# Mutations in a minibinder against a DUF3870 domain-containing protein

The target was a DUF3870 domain-containing protein from Eubacteriales.

Target sequence: MIRSASQRAKGAGGYMSDFPSGAICVVGLAKVANQNPIHSVHRALAGSFIVDPSSGLVYDVQFDTVCQITSDFLASLLIGLSLHTDLEEMISRVQSRYFGDSRRAITVILRDVAARLRECQGGGYN

Starting binder sequence: REREREREREREEFFRQLVRKEQKLLDRGALSYRNLRRILRLILRIVFSDDEEEVESSLADLKDIQINGDDGRDIFREILRAIRDFLRRFR

A model of the two together, with the target as the first chain:
Amino acid sequence: MIRSASQRAKGAGGYMSDFPSGAICVVGLAKVANQNPIHSVHRALAGSFIVDPSSGLVYDVQFDTVCQITSDFLASLLIGLSLHTDLEEMISRVQSRYFGDSRRAITVILRDVAARLRECQGGGYN
Amino acid sequence: REREREREREREEFFRQLVRKEQKLLDRGALSYRNLRRILRLILRIVFSDDEEEVESSLADLKDIQINGDDGRDIFREILRAIRDFLRRFR
Repeated sequence: MIRSASQRAKGAGGYMSDFPSGAICVVGLAKVANQNPIHSVHRALAGSFIVDPSSGLVYDVQFDTVCQITSDFLASLLIGLSLHTDLEEMISRVQSRYFGDSRRAITVILRDVAARLRECQGGGYN
Repeated sequence: REREREREREREEFFRQLVRKEQKLLDRGALSYRNLRRILRLILRIVFSDDEEEVESSLADLKDIQINGDDGRDIFREILRAIRDFLRRFR
């Protein structure tokens, strides 16, 4: 059963209208392995990427860092690049401009998300 | 078909172009990082939506974003001109 135009008109797909049709969310996780004054090496960092699966283009990304300004800065480095063709550029930007204890974790996340995205493309056969 | 794929490629390249211009605003302090996602969401709708009303509404919202400094306003005016040219040509 198809909901009528009233549902489309009321922005029931507001989630859909935030990103181009067909965008997917891919999540990467990595452990933060630096020694921290709080004595934890078992913290995990998550990065959620909203991407076009075909082109790998990043529409948005959010890391769950403590400070939102940190997450926003990291997003500014990565949005507009492609996980299919620009992965090394993404890593280079993070390594040259972000000097936090999760820097290496972000690199792991980038590689993991890029690999997961390619699996989604290959898994489309099924 | 072939035209649809070519137009999608054009949309993607234009989106990349606009993101690069937005980065200039950020680098010059003309735009806060807190507004980054708001502007990106508007740009995504303008570039990719097939709903003309959504595009017009998003463009109106984009024009209302606060931009600091004369340099920033010049860059932003450049962004708005590029969008106008794209919409005229593409749609």

All structures and binding effects were computed, not measured.

## Round 1

F15H and R37G altered binder helices 1 and 2, respectively. F15 had contacted target L57, Y59 and I79, while R37 had salt-bridged target D60 and D72 and hydrogen-bonded to Q62 and the V61 backbone. For binding, the pair was predicted to be strongly detrimental. No reliable complex emerged, plausibly because hydrophobic contact and charge pairing were weakened together.

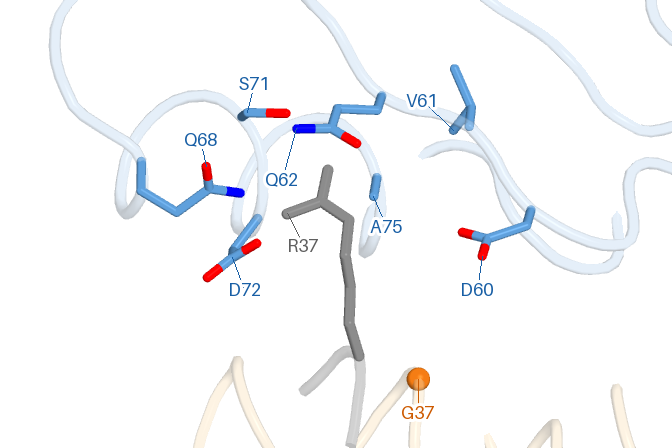
R37G near target D60, V61 and D72, with the old side chain gray, the new one orange and target residues blue. Dashes in these pictures mark polar contacts in a single prediction; the discussion ignores those that don't recur across predictions.

## Round 2

R16K and L26Y lay in helix 1, where R16 had contacted target L57 and salt-bridged D86, and L26 had grazed target S76. The variant's predicted affinity was far lower than the parent sequence's. Its placement was uncertain; lysine's shorter reach or tyrosine's bulk could have been responsible.

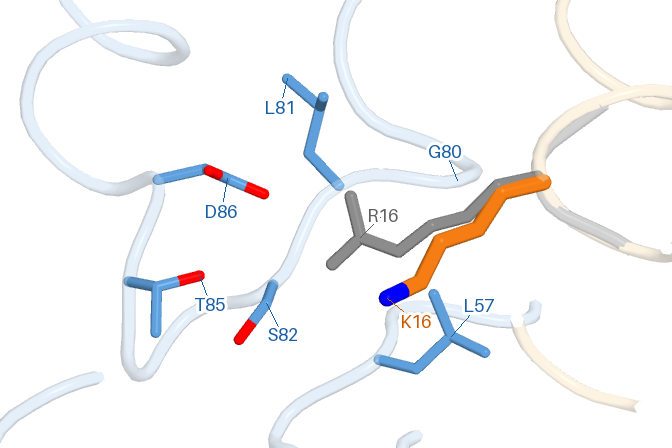
R16K, laid onto the earlier pose, near target L57 and D86.

## Round 3

Y33L replaced a helix 2 ring lying against target D72, F73 and S76, and Q66P changed a loop residue without steady target contact. It would seem that these left modelled affinity lower. L33 touched target I69 and D72, and P66 stayed off the interface. Reduced coverage or proline's backbone restriction might explain the decline.

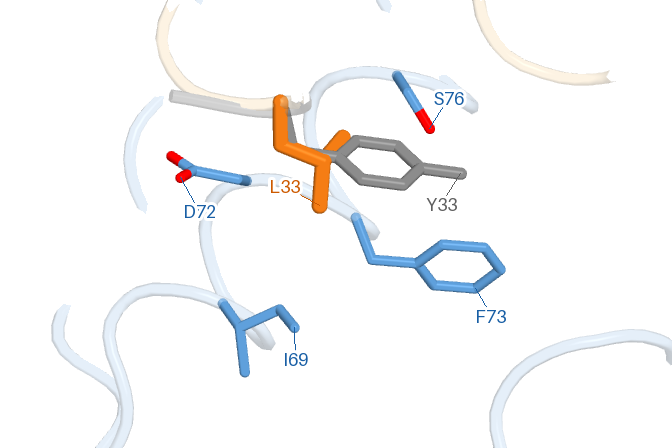
Y33L near target I69, D72, F73 and S76.

## Round 4

D27Q changed a residue that skimmed target R97, and L44D one that rested on target F19, P20 and Y59. Predicted affinity afterwards stood far below that of the parent sequence. No dependable pose was found, possibly because a carboxylate is costly to bury against a hydrophobic patch.

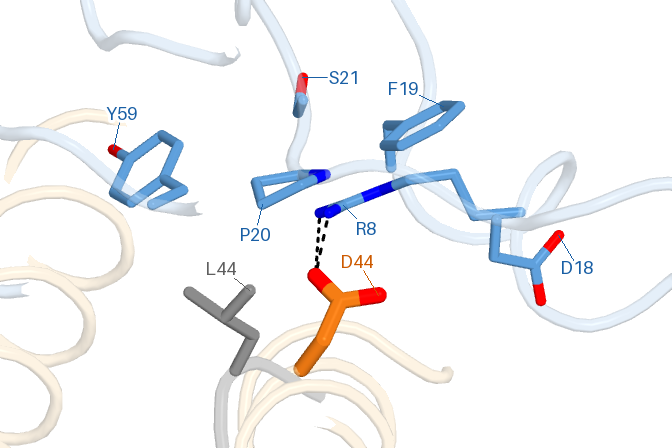
L44D near target F19, P20 and Y59.

## Round 5

L36F enlarged a residue touching target S76, while R37T removed the arginine paired with target D60 and D72. The computed effect was highly unfavorable. The binder could not be placed reliably. Threonine was probably too short to reach the aspartates, although phenylalanine may also have crowded the interface.

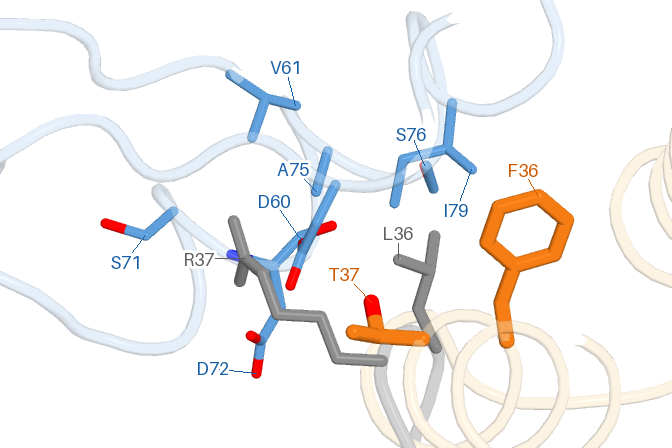
R37T and L36F near target D60, D72 and S76.

## Round 6

E12M replaced a glutamate touching target L57 near the like-charged D52, and L40K replaced a leucine against target I79. With both introduced, the predicted verdict was improvement, and this became the parent sequence. M12 contacted target D52 and L57, probably relieving repulsion, while K40 still met target I79, presumably through its aliphatic stem.

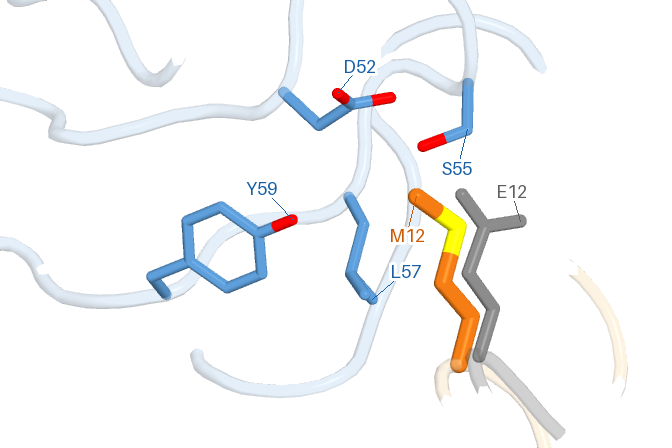
E12M near target D52 and L57.

## Round 7

R34I altered a marginal contact with target D72, and L44I the contact with target F19, P20 and Y59. For binding, the pair was predicted to be detrimental. I34 made no steady contact and I44 kept the same partners. Losing a positive charge near target D72, or isoleucine's poorer helix propensity, may have mattered.

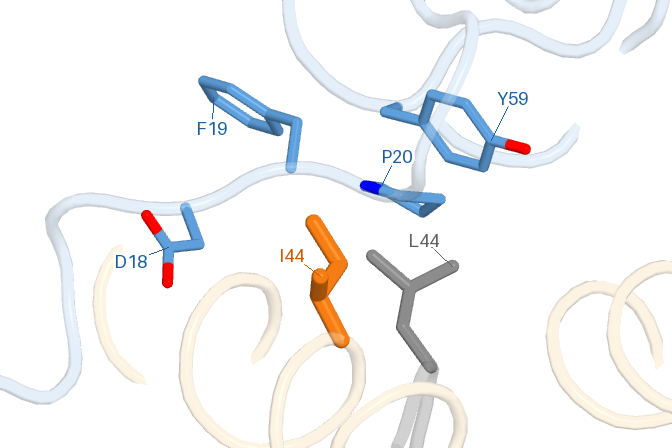
L44I near target F19, P20 and Y59.

## Round 8

V19F, L36M, R37D and F48H were combined. V19 had touched target I79; L36, target D72, A75 and S76; R37, target D60, V61, Q62 and D72; and F48, target P20 and Y59. Seemingly, the variant's computed affinity was far below the parent sequence's. Its binding mode was unresolved. Placing an acid between the target's aspartates was one likely liability.

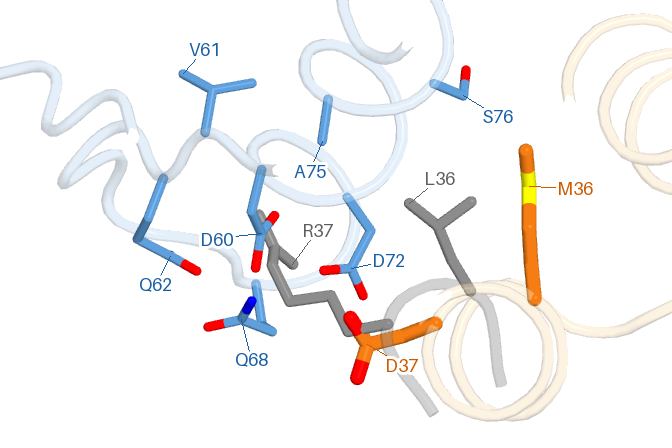
R37D and L36M, laid onto the earlier pose, near target D60, D72 and S76.

## Round 9

F15W, K40R, R41K and F48L each preserved side-chain class. F15 had contacted target L57, Y59 and I79; K40, target I79; R41, target F19 and D60; and F48, target P20 and Y59. It would seem that they left predicted affinity much lower. No credible pose remained, suggesting that shape mattered as well as chemical class.

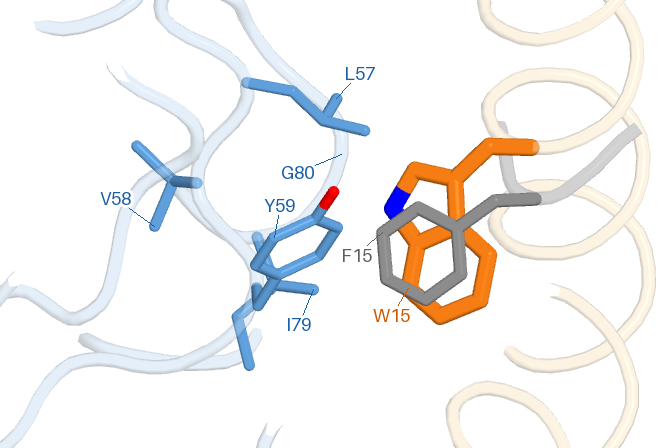
F15W near target L57, Y59 and I79.

## Round 10

K40E reversed the charge beside target I79, and L44W enlarged the residue against target F19, P20 and Y59. Modelled affinity stood far beneath that of the parent sequence. The complex was poorly defined. Tryptophan may not have fitted, or glutamate may have been repelled by this acidic face of the target.

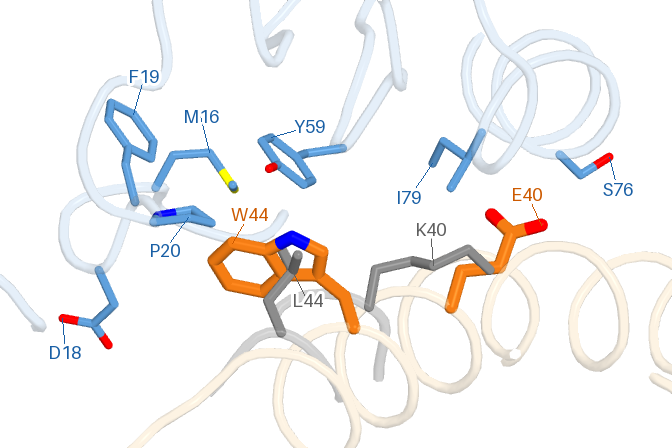
L44W and K40E near target F19, Y59 and I79.

## Round 11

M12Q changed the residue against target D52 and L57, and Q23N shortened one brushing target S76 and R97. The predicted effect was favorable, and both were carried forward. Q12 hydrogen-bonded to target D52 and kept the L57 contact, while N23 only grazed target S76. A neutral amide probably suited this partly acidic site.

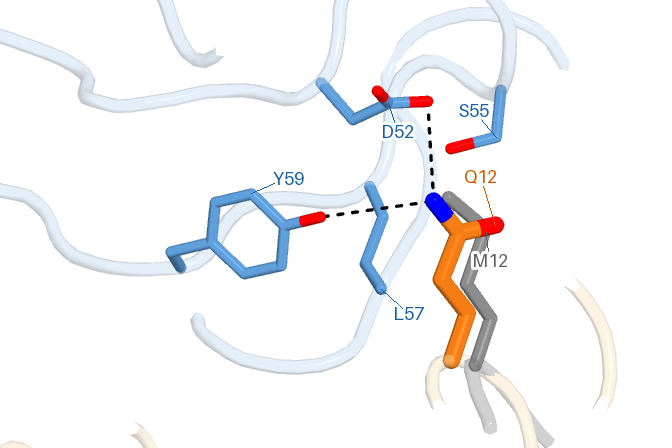
M12Q near target D52 and L57.

## Round 12

F15L, L36K, R37Y and R41W were introduced together. F15 had met target L57, Y59 and I79; L36, target D72, A75 and S76; R37 had salt-bridged target D60 and D72; and R41 had lightly touched target D60. The computed verdict was severe impairment. Without a trustworthy pose, no single cause could be identified.

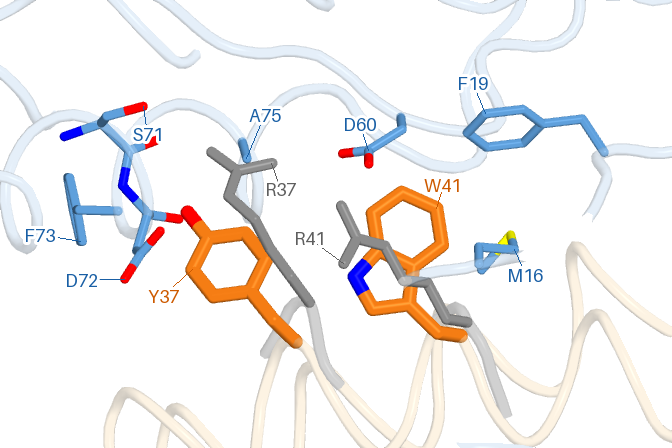
R37Y and R41W, laid onto the earlier pose, near target F19, D60 and D72.

## Round 13

E8L, Y33L, R37H and F76L were combined. E8 had sat near the like-charged target D52, Y33 had covered target D72, F73 and S76, and R37 had bridged target D60 and D72. Binder F76, in helix 4, had no steady target contact. For binding, the set was predicted to be beneficial, and it became the parent sequence.

The pose shifted. L8 skimmed target P20, S21, D52 and Y59, L33 met target I69, and binder L76 remained off the interface. H37 hydrogen-bonded to both target aspartates and lay against D72 and A75. Binder V19 moved from target I79 to G80, while L26 and L36 gained target S76 and F73, respectively. Reduced repulsion and histidine's compact fit may have helped. Y33L had also appeared in round 3, so its own effect remained unclear.

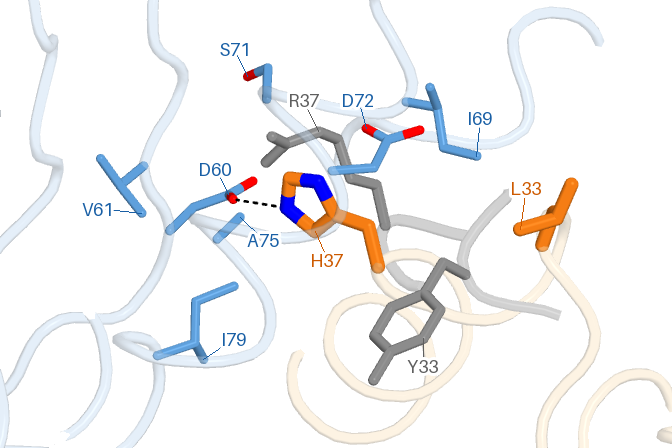
R37H and Y33L near target D60, I69, D72 and A75.

## Round 14

L31I, in a loop, and D70E, in helix 4, changed residues lacking steady target contact. The variant's predicted affinity was lower than the parent sequence's. Neither new residue engaged the target, but contacts rearranged, with F15 losing target L57 and L26 losing target S76. The effect was presumably indirect.

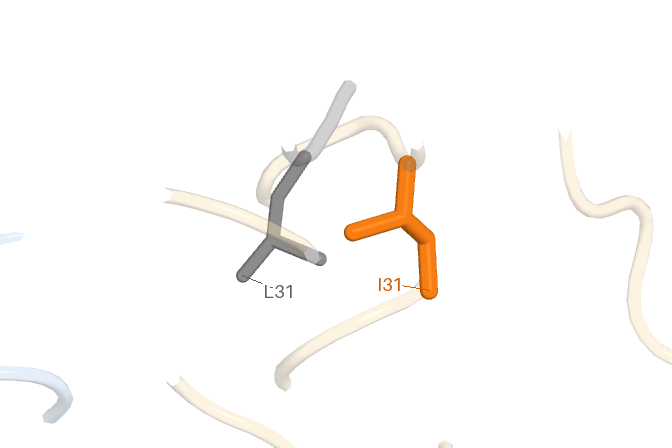
L31I, with no target residue close enough to be drawn.

## Round 15

L26T changed a residue resting on target S76. K40R replaced a lysine that touched target S76 and I79 and hydrogen-bonded to the S76 backbone. It would seem that the pair left computed affinity far lower. R40 retained those interactions, but T26 only brushed target R97, and the D27 salt bridge to target R97 and H37 bond to target D60 disappeared. Either mutation could have unsettled the interface.

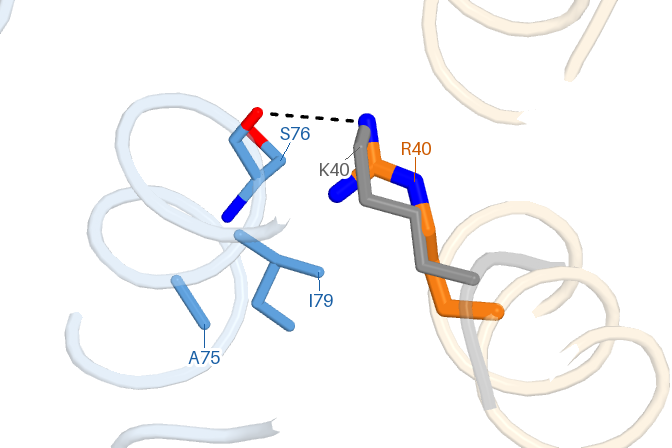
K40R near target A75, S76 and I79.

## Round 16

F15I replaced the ring against target L57 and I79, and E53M changed a helix 3 residue grazing target K10. Predicted affinity stood far below that of the parent sequence. I15 reached only target L57, M53 made no steady contact, and H37 lost its bond to target D60. Isoleucine probably could not span the hydrophobic patch.

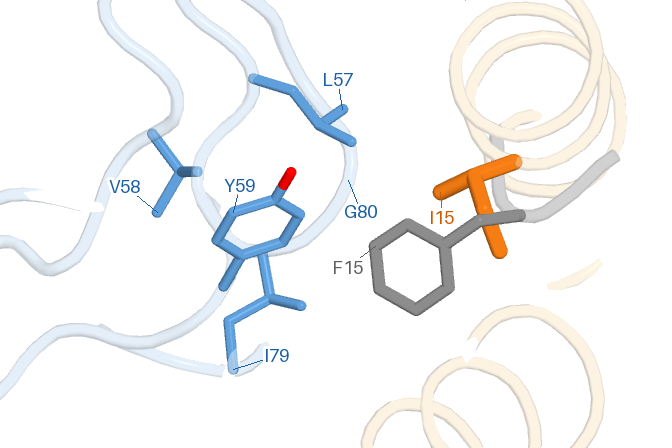
F15I near target L57 and I79.

## Round 17

L8Y replaced a light contact around target P20 and D52, and H37Y replaced the histidine bonded to target D60 and D72. The modelled effect was unfavorable. Y8 lay against target P20 and hydrogen-bonded to D52, Y59 and the S21 backbone. Y37 gained contact with target I79 and kept the D60 hydrogen bond, but lost that to D72. The added contacts perhaps failed to offset this loss.

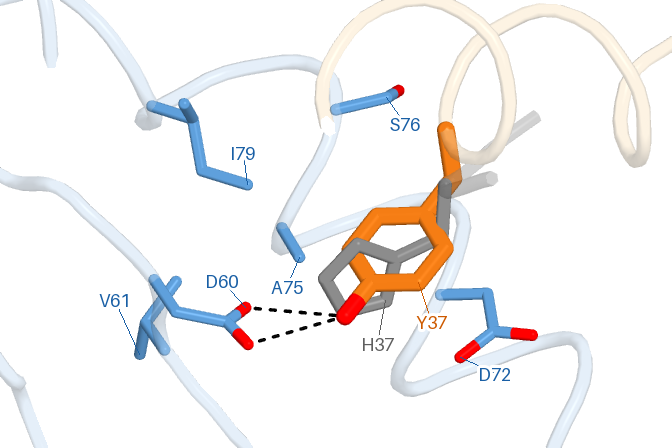
H37Y near target D60, D72 and I79.

## What the predictions favored

The best design came from round 13, carrying E8L, M12Q, Q23N, Y33L, R37H, L40K and F76L. It had a confidently modelled interface and was predicted to bind far better than the starting binder.

Final sequence: RERERERLRERQEFFRQLVRKENKLLDRGALSLRNLHRIKRLILRIVFSDDEEEVESSLADLKDIQINGDDGRDILREILRAIRDFLRRFR

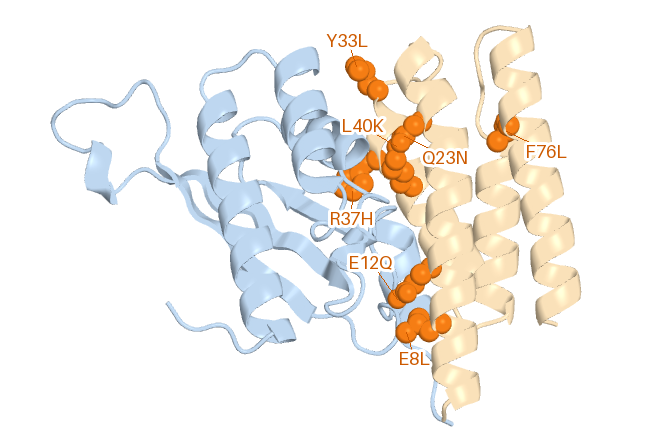
The final complex, with the target pale blue, the binder pale orange and side chains differing from the start as orange spheres.

Because mutations were always combined, positional preferences were inferences. Binder helices 1 and 2 carried most of the interface. The predictions favored phenylalanine at binder position 15 against target L57 and I79, with L44 and F48 covering target F19, P20 and Y59. They also favored neutral residues at binder positions 8 and 12 near target D52, and a side chain at 37 able to bond to both target D60 and D72, as histidine and arginine did. Binder K40 suited target S76 and I79, while R16, D27 and R41 paired with target D86, R97 and D60, respectively.

The predictions argued against acids at binder positions 37, 40 and 44, very short residues at 37, and replacing F15 or L44. Even conservative exchanges, such as K40R, appeared in variants with much lower predicted affinity.